Scientist: The target is the bacterial TrpR-like protein YerC/YecD: MLKPRQSSCQNLYQALLSMRTPEEISRFCRDLLSKHEIDELSRRWQVACMLAKKIPYTEIERETGLSSATIAKISHWLKRGLGGYKLAIKRLKDKNY

The starting binder is an antibody Fv: VH: QVQLLESGAVLARPGTSVKISCKASGFNLLAASIHWVKQRPGQGLEWIGGNTLYIDLAMYDPKFQGRVTITADTSTSTVFMELSSLRSEDTAVYYCARQYNYSLAYWGQGTLVTVSS VL: DIQMTQSPSSLSASVGDRVTITCKASQDIGEYLSWYQQKPEKAPKSLIYYADHLQDGVPSRFSGSGSGTDYTLTISSLQPEDFATYYCLQTSSSVLTFGGGTKVEIK

Computed backbone of the complex, before any changes:
Amino acid sequence: MLKPRQSSCQNLYQALLSMRTPEEISRFCRDLLSKHEIDELSRRWQVACMLAKKIPYTEIERETGLSSATIAKISHWLKRGLGGYKLAIKRLKDKNY
Amino acid sequence: QVQLLESGAVLARPGTSVKISCKASGFNLLAASIHWVKQRPGQGLEWIGGNTLYIDLAMYDPKFQGRVTITADTSTSTVFMELSSLRSEDTAVYYCARQYNYSLAYWGQGTLVTVSS
Amino acid sequence: DIQMTQSPSSLSASVGDRVTITCKASQDIGEYLSWYQQKPEKAPKSLIYYADHLQDGVPSRFSGSGSGTDYTLTISSLQPEDFATYYCLQTSSSVLTFGGGTKVEIK
């Protein structure tokens, strides 16, 4: 059994899990993060999704404005991270709209 | 240069369906979010729905839910909007638009759909 | 759904006038607001994104401002080519909402 993370992050994770709608998440994130930080996180998520679709780096740079170095870091985490990007991508594909 | 080229005008009967195309050039459609916007004669702009292709996410205005489907064929770089159970109030110009920087930055020329009995 | 109330619905102005158009959102939209110009029988044209960022090729007489729920498009000195209908759009929600439009007419 893995030890629960007792770090300063645990209360944040619980707050995120308490949100029920995209509107609630938006309000929380706008309070918590600057506009620049929200934009950067949104672009990093966009990059992860594009990489999962095998879109070339040059096109990802054009669409997101992120450097190839940043794209490579995100690619590393997509392939060899803790599986968080893969989990989120899979769950979004499984939703009905 | 980014371009969106829509299919030609359509004359349709009530109760039938129409499928409009929007051919994209100058960008990778799979990396994009494409939206459809309705404008009745003399009226304002009304969002119908959109498809964010790199996450396979389609969203629709509830007023159109169940009658509209937005699809894409990335091999031909084309997005489609199909509207079923046509009514007289569906007579309008239909625009496709590409989202960039959280705005509809690029627009097609519009497709006139006329529904007449 | 986020409602966008755009005012005025129409206005008459002369070349050289300062024109101000407002959009009010039913909730905080975090500057995810854009402005569009539409001339008769033409597709809309993007003017401003992120509330105050000028789209490439748009003249500097156009400007945007605002935050939270209240947003403004300003034309500092109206030109003949600016007679058109203007729309705001919120993109804060996954369901997008246009304002009702403002028709700017020649006096």

Where do they meet?

Colleague: On a mostly helical surface. Numbering each chain sequentially, the heavy loops cover target Gln46, Cys49, Met50, Lys53, Ile55, Glu59 and Glu63, while the light chain faces target Arg30 and Lys35. All structures and binding changes here are computed, not measured.

Scientist: Call the best design so far the template. In the first round, is heavy Tyr54Trp + Arg98Lys enhancing, neutral or detrimental?

Colleague: Enhancing, by prediction, and both swaps enter the template. Heavy Trp54 in CDR-H2 lies against target Gln46, Cys49 and Met50, as tyrosine does, and heavy Lys98 in CDR-H3 keeps the salt bridge to target Glu63. Heavy Ile55 gains contact with target Trp45 and Leu92. The larger ring may suit this largely nonpolar patch, but neither swap is tested alone.

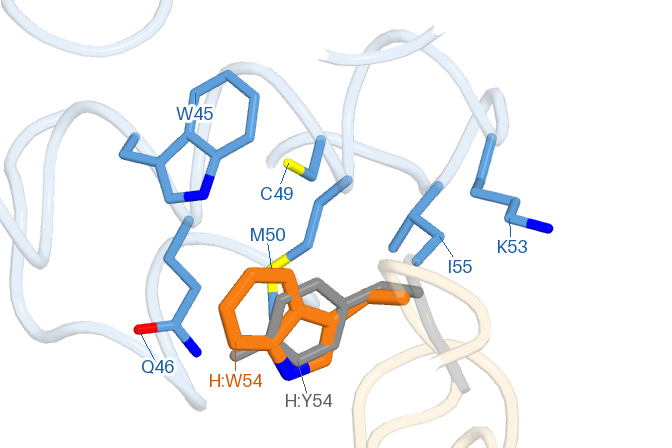
Heavy Tyr54Trp, old side chain gray and new orange, with target residues including Gln46, Cys49 and Met50 in blue. The close-ups each come from a single predicted structure, whose polar contacts are dashed; the description keeps to bonds found in a majority of the models.

Scientist: How does heavy Leu57Ile + light Tyr32Arg alter recognition?

Colleague: Predicted recognition improves, and both carry forward. In CDR-L1, light Tyr32 only grazes target Ile38 and Asp39, whereas arginine forms a salt bridge with that aspartate. Heavy Tyr102 gains a hydrogen bond to it too. Heavy position 57 goes from no steady contact to brushing target Tyr97, so charge pairing seems the likelier explanation.

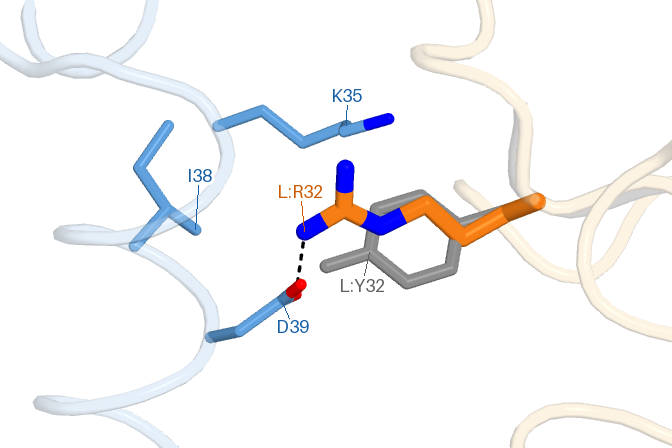
Light Tyr32Arg beside target Lys35, Ile38 and Asp39.

Scientist: Would heavy Asn28Leu + light Glu31Asp + light Ser92Asp leave binding unaffected?

Colleague: No, predicted binding rises, and all three join the template. Heavy Leu28 in CDR-H1 gives up a hydrogen bond to target Glu59 but rests against both it and target Ile55. Light Asp31 preserves the salt bridge to target Lys35. Light Asp92 in CDR-L3 turns a faint contact with target Arg30 into another bridge. Both nonpolar contact and charge pairing may contribute.

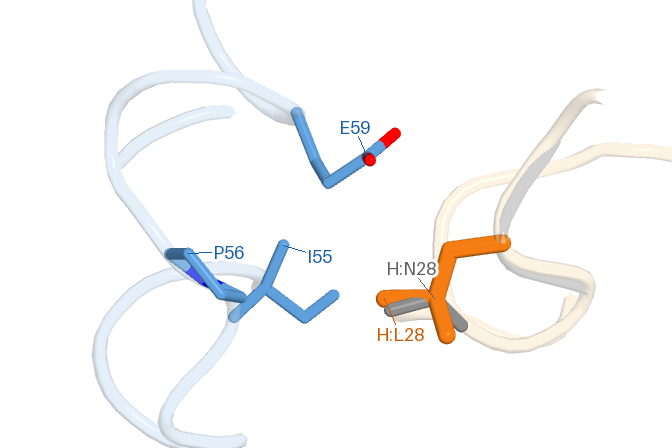
Heavy Asn28Leu beside target Ile55, Pro56 and Glu59.

Scientist: Is heavy Leu30Ala + light Arg32Tyr likely to gain or lose affinity?

Colleague: It is predicted to lose, so the template stays. Heavy Leu30 sits against target Lys53 and Ile55, while the shorter alanine scarcely reaches the latter. Light Tyr32 forfeits the salt bridge to target Asp39, and light Tyr50 lets go of that residue too. Either swap could be responsible.

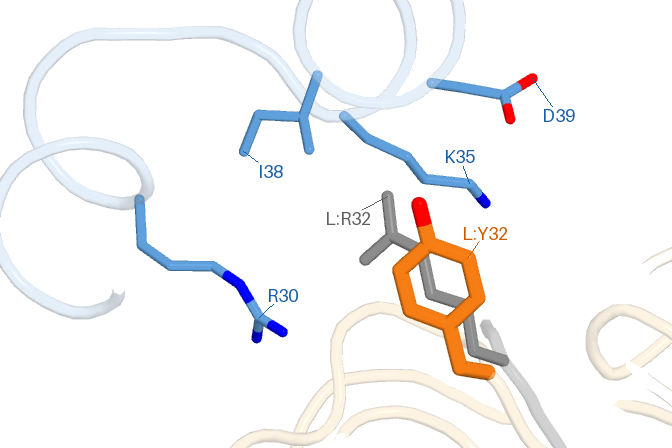
Light Arg32Tyr with target Arg30, Lys35, Ile38 and Asp39.

Scientist: Can light Asp31Gly + Arg32Tyr out-bind the template?

Colleague: No, it falls short in the prediction. The salt bridges to target Lys35 and Asp39 both disappear. Light Tyr32 does hydrogen-bond to the aspartate, and heavy Gly26 gains a backbone hydrogen bond to target Arg62, but these apparently cannot replace the charge pairs.

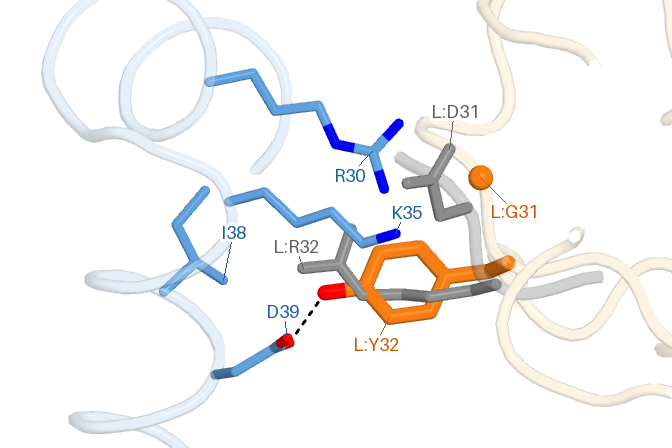
Light Asp31Gly + Arg32Tyr near target Lys35 and Asp39.

Scientist: How would you classify heavy Phe27Tyr + Ala31Tyr?

Colleague: Strongly detrimental, as modelled. Heavy Tyr27 makes firmer contact with target Arg62, and heavy Tyr31 still meets target Ile55. However, heavy Leu28 loses target Ile55 and Glu59, and heavy Leu30 loses target Lys53. A bulky ring in place of alanine may push the loop out of position.

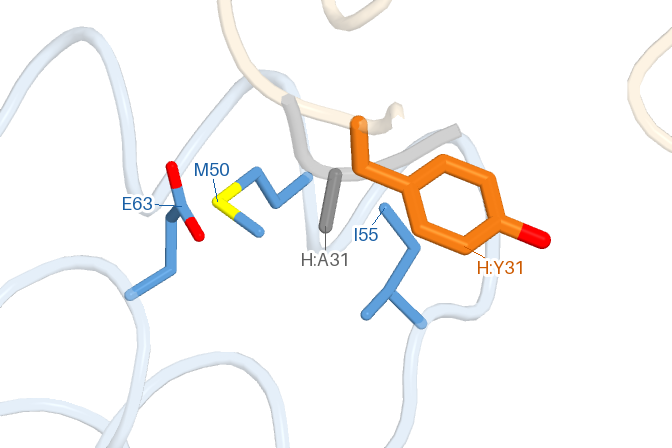
Heavy Ala31Tyr with target Met50, Ile55 and Glu63.

Scientist: What does heavy Leu28Phe + Tyr102Asn do to recognition?

Colleague: Computed recognition worsens. Heavy Phe28 keeps leucine's partners and adds target Pro56. Heavy Asn102, though, loses tyrosine's hydrogen bond and packing with target Asp39, and light Tyr50 loses the same contacts. Asparagine can donate hydrogen bonds but is probably too short here.

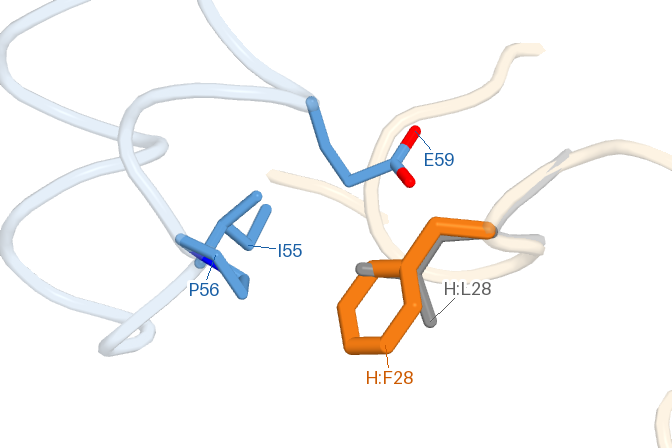
Heavy Leu28Phe beside target Ile55, Pro56 and Glu59.

Scientist: Is it true that heavy Lys98Arg + Tyr102Asn leaves binding unchanged?

Colleague: No, binding is expected to drop. Either basic residue at heavy 98 pairs with target Glu63, but target Asp39 again loses heavy 102 and light Tyr50. That repetition points toward the asparagine. A new hydrogen bond from heavy Tyr100 to the backbone of target Arg62 evidently does not compensate.

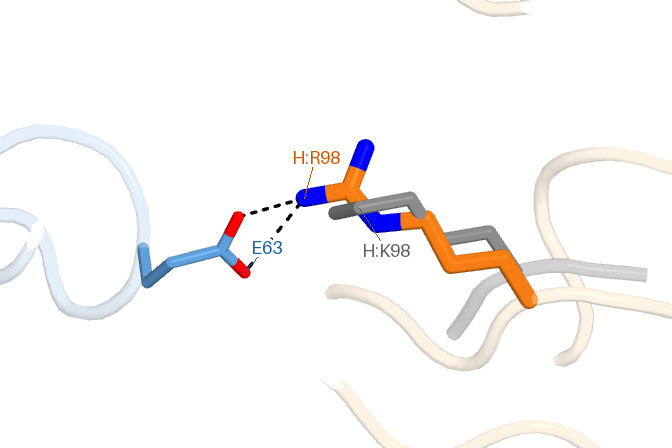
Heavy Lys98Arg with target Glu63.

Scientist: Should heavy Trp54Lys + heavy Tyr100Ile + light Asp31Tyr gain or lose affinity?

Colleague: Lose heavily, by prediction. The swaps remove the ring covering target Gln46, Cys49 and Met50, the ring against target Glu63, and the charge paired with target Lys35. This variant cannot be placed reliably on the target, so there are no new contacts to explain the result.

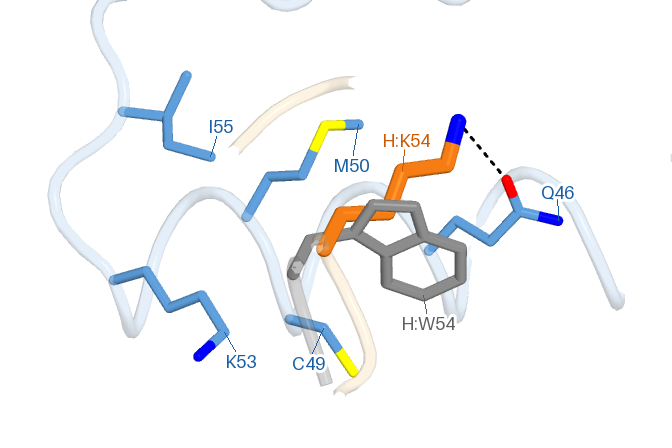
Heavy Trp54Lys with target Gln46, Cys49, Met50 and Lys53.

Scientist: Can heavy Leu30Gly + Trp54Thr + Tyr102Asn beat the template?

Colleague: No, its predicted binding falls far short. Heavy Gly30 trades side-chain packing for a backbone hydrogen bond to target Lys53, heavy Thr54 retains only target Met50, and heavy Asn102 has no steady partner. Heavy Ile55 also loses target Trp45 and Leu92, and heavy Asp56 its salt bridge to target Lys53. Shrinking three side chains probably strips away too much contact surface.

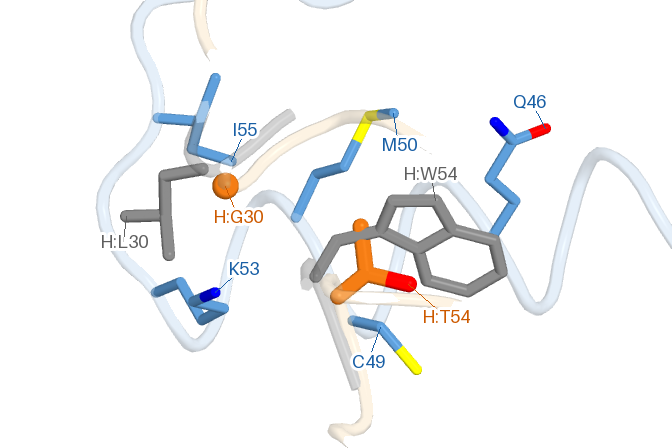
Heavy Leu30Gly + Trp54Thr near target Met50, Lys53 and Ile55.

Scientist: Is heavy Gln99Gly + light Asp31Pro enhancing, neutral or detrimental?

Colleague: Detrimental, in the model. Light Pro31 still leans on target Lys35 but cannot form aspartate's salt bridge. Heavy position 99, previously without a steady partner, merely skims target Glu63. The lost charge is a plausible cause, though glycine and proline can also reshape loops.

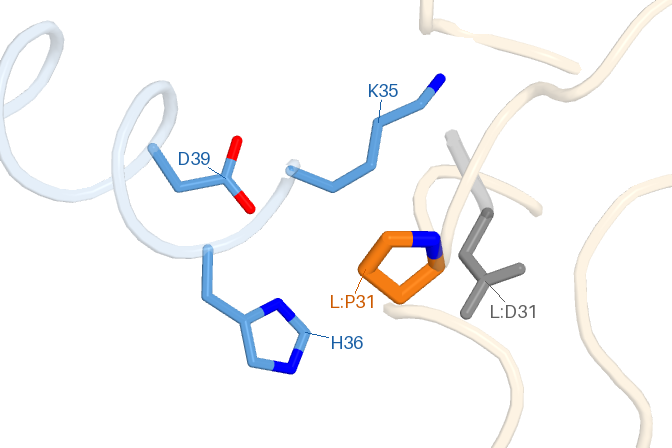
Light Asp31Pro beside target Lys35, His36 and Asp39.

Scientist: How does recognition respond to heavy Ile55Glu + Tyr100Ala?

Colleague: It is predicted to worsen. Heavy Ile55 nestles against target Trp45, Cys49 and Leu92, whereas glutamate only grazes the first two, perhaps because burying a charge there is costly. Heavy Ala100 loses tyrosine's contact with target Glu63, and heavy Leu30 slips off target Lys53.

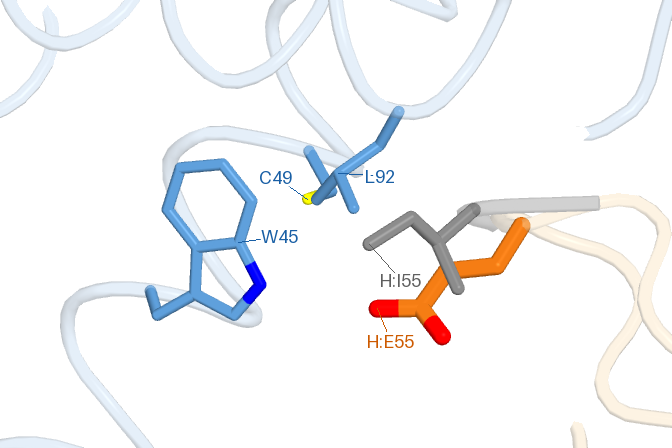
Heavy Ile55Glu with target Trp45, Cys49 and Leu92.

Scientist: Would binding be unaffected by heavy Ala31Pro + Tyr102Trp?

Colleague: No, computed binding drops sharply. Heavy Pro31 keeps target Ile55 and adds target Glu63, and heavy Ile57 settles against target Tyr97. But heavy Trp102 leaves target Asp39 for target Ser42, and heavy Leu28 loses target Ile55. The missing hydroxyl or a stiffened loop may matter, although the contacts do not clearly explain so large a drop.

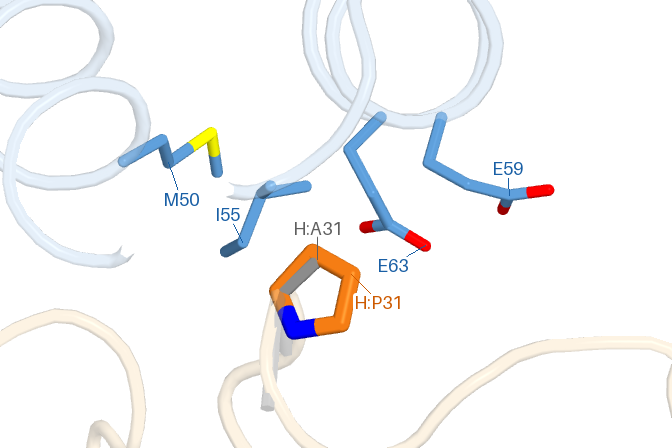
Heavy Ala31Pro near target Ile55, Glu59 and Glu63.

Scientist: Is heavy Leu28Phe + Trp54Phe likely to gain affinity or lose it?

Colleague: The prediction is a loss. Both phenylalanines keep their predecessors' partners, and heavy Phe28 again adds target Pro56. Yet heavy Leu30 loses target Lys53, and heavy Ile55 loses target Leu92, suggesting that the altered shapes disturb their neighbors' fit.

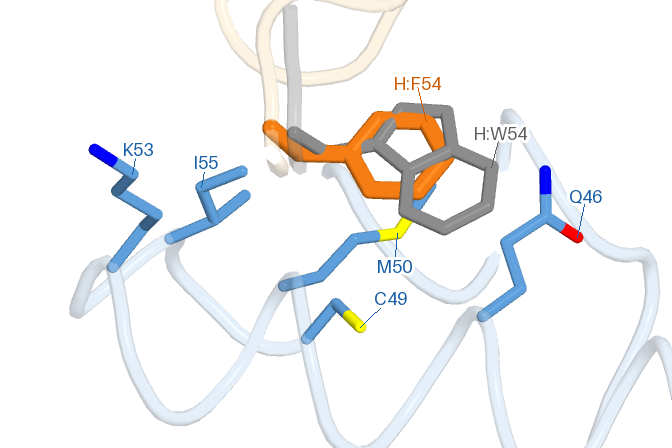
Heavy Trp54Phe beside target Gln46, Cys49 and Met50.

Scientist: Can light Asp28Lys + Arg32Tyr out-bind the template?

Colleague: No, its modelled binding is weaker. Light Lys28 keeps the backbone hydrogen bond to target Arg30 but loses the salt bridge, as expected from reversing the charge. Light Tyr32 only brushes target Ile38, and target Asp39 loses both its arginine partner and heavy Tyr102.

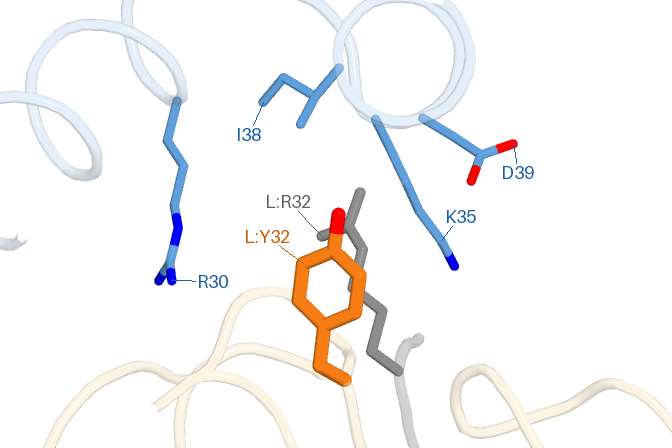
Light Arg32Tyr near target Arg30, Ile38 and Asp39.

Scientist: Which design comes out best overall?

Colleague: The template from round three, predicted to bind far better than the start. It carries heavy Asn28Leu + Tyr54Trp + Leu57Ile + Arg98Lys and light Glu31Asp + Tyr32Arg + Ser92Asp: VH: QVQLLESGAVLARPGTSVKISCKASGFLLLAASIHWVKQRPGQGLEWIGGNTLWIDIAMYDPKFQGRVTITADTSTSTVFMELSSLRSEDTAVYYCAKQYNYSLAYWGQGTLVTVSS VL: DIQMTQSPSSLSASVGDRVTITCKASQDIGDRLSWYQQKPEKAPKSLIYYADHLQDGVPSRFSGSGSGTDYTLTISSLQPEDFATYYCLQTDSSVLTFGGGTKVEIK

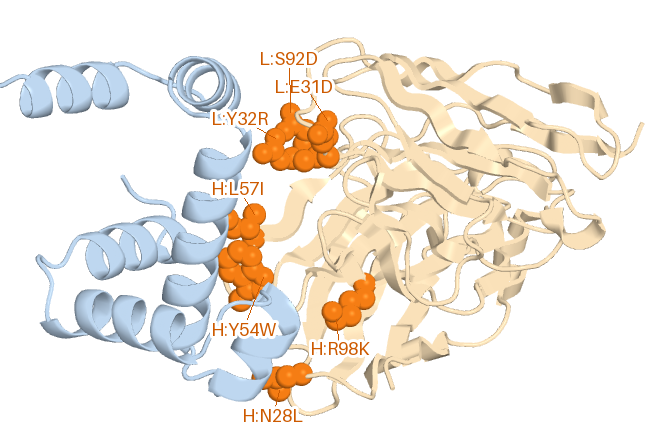
The final complex, with the target pale blue, the binder pale orange and side chains that differ from the start as orange spheres.

Scientist: So what does this target want from a binder?

Colleague: The predictions favor nonpolar heavy-chain side chains of the appropriate size: leucines at 28 and 30 and a small alanine at 31 around target Ile55, tryptophan at 54 over target Cys49 and Met50, and isoleucine at 55 against target Trp45 and Leu92.

They also favor complementary charges: light Asp28 and Asp92 for target Arg30, light Asp31 for target Lys35, heavy Asp56 for target Lys53, and a basic residue at heavy 98 for target Glu63, with heavy Tyr100 alongside. Target Asp39 is best served by light Arg32, light Tyr50 and heavy Tyr102 together.

They argue against shrinking or charging the nonpolar anchors, putting bulk or proline at heavy 31, replacing heavy Tyr102, or removing the light chain's salt bridges. Because every round combines swaps, each single-position preference remains an inference.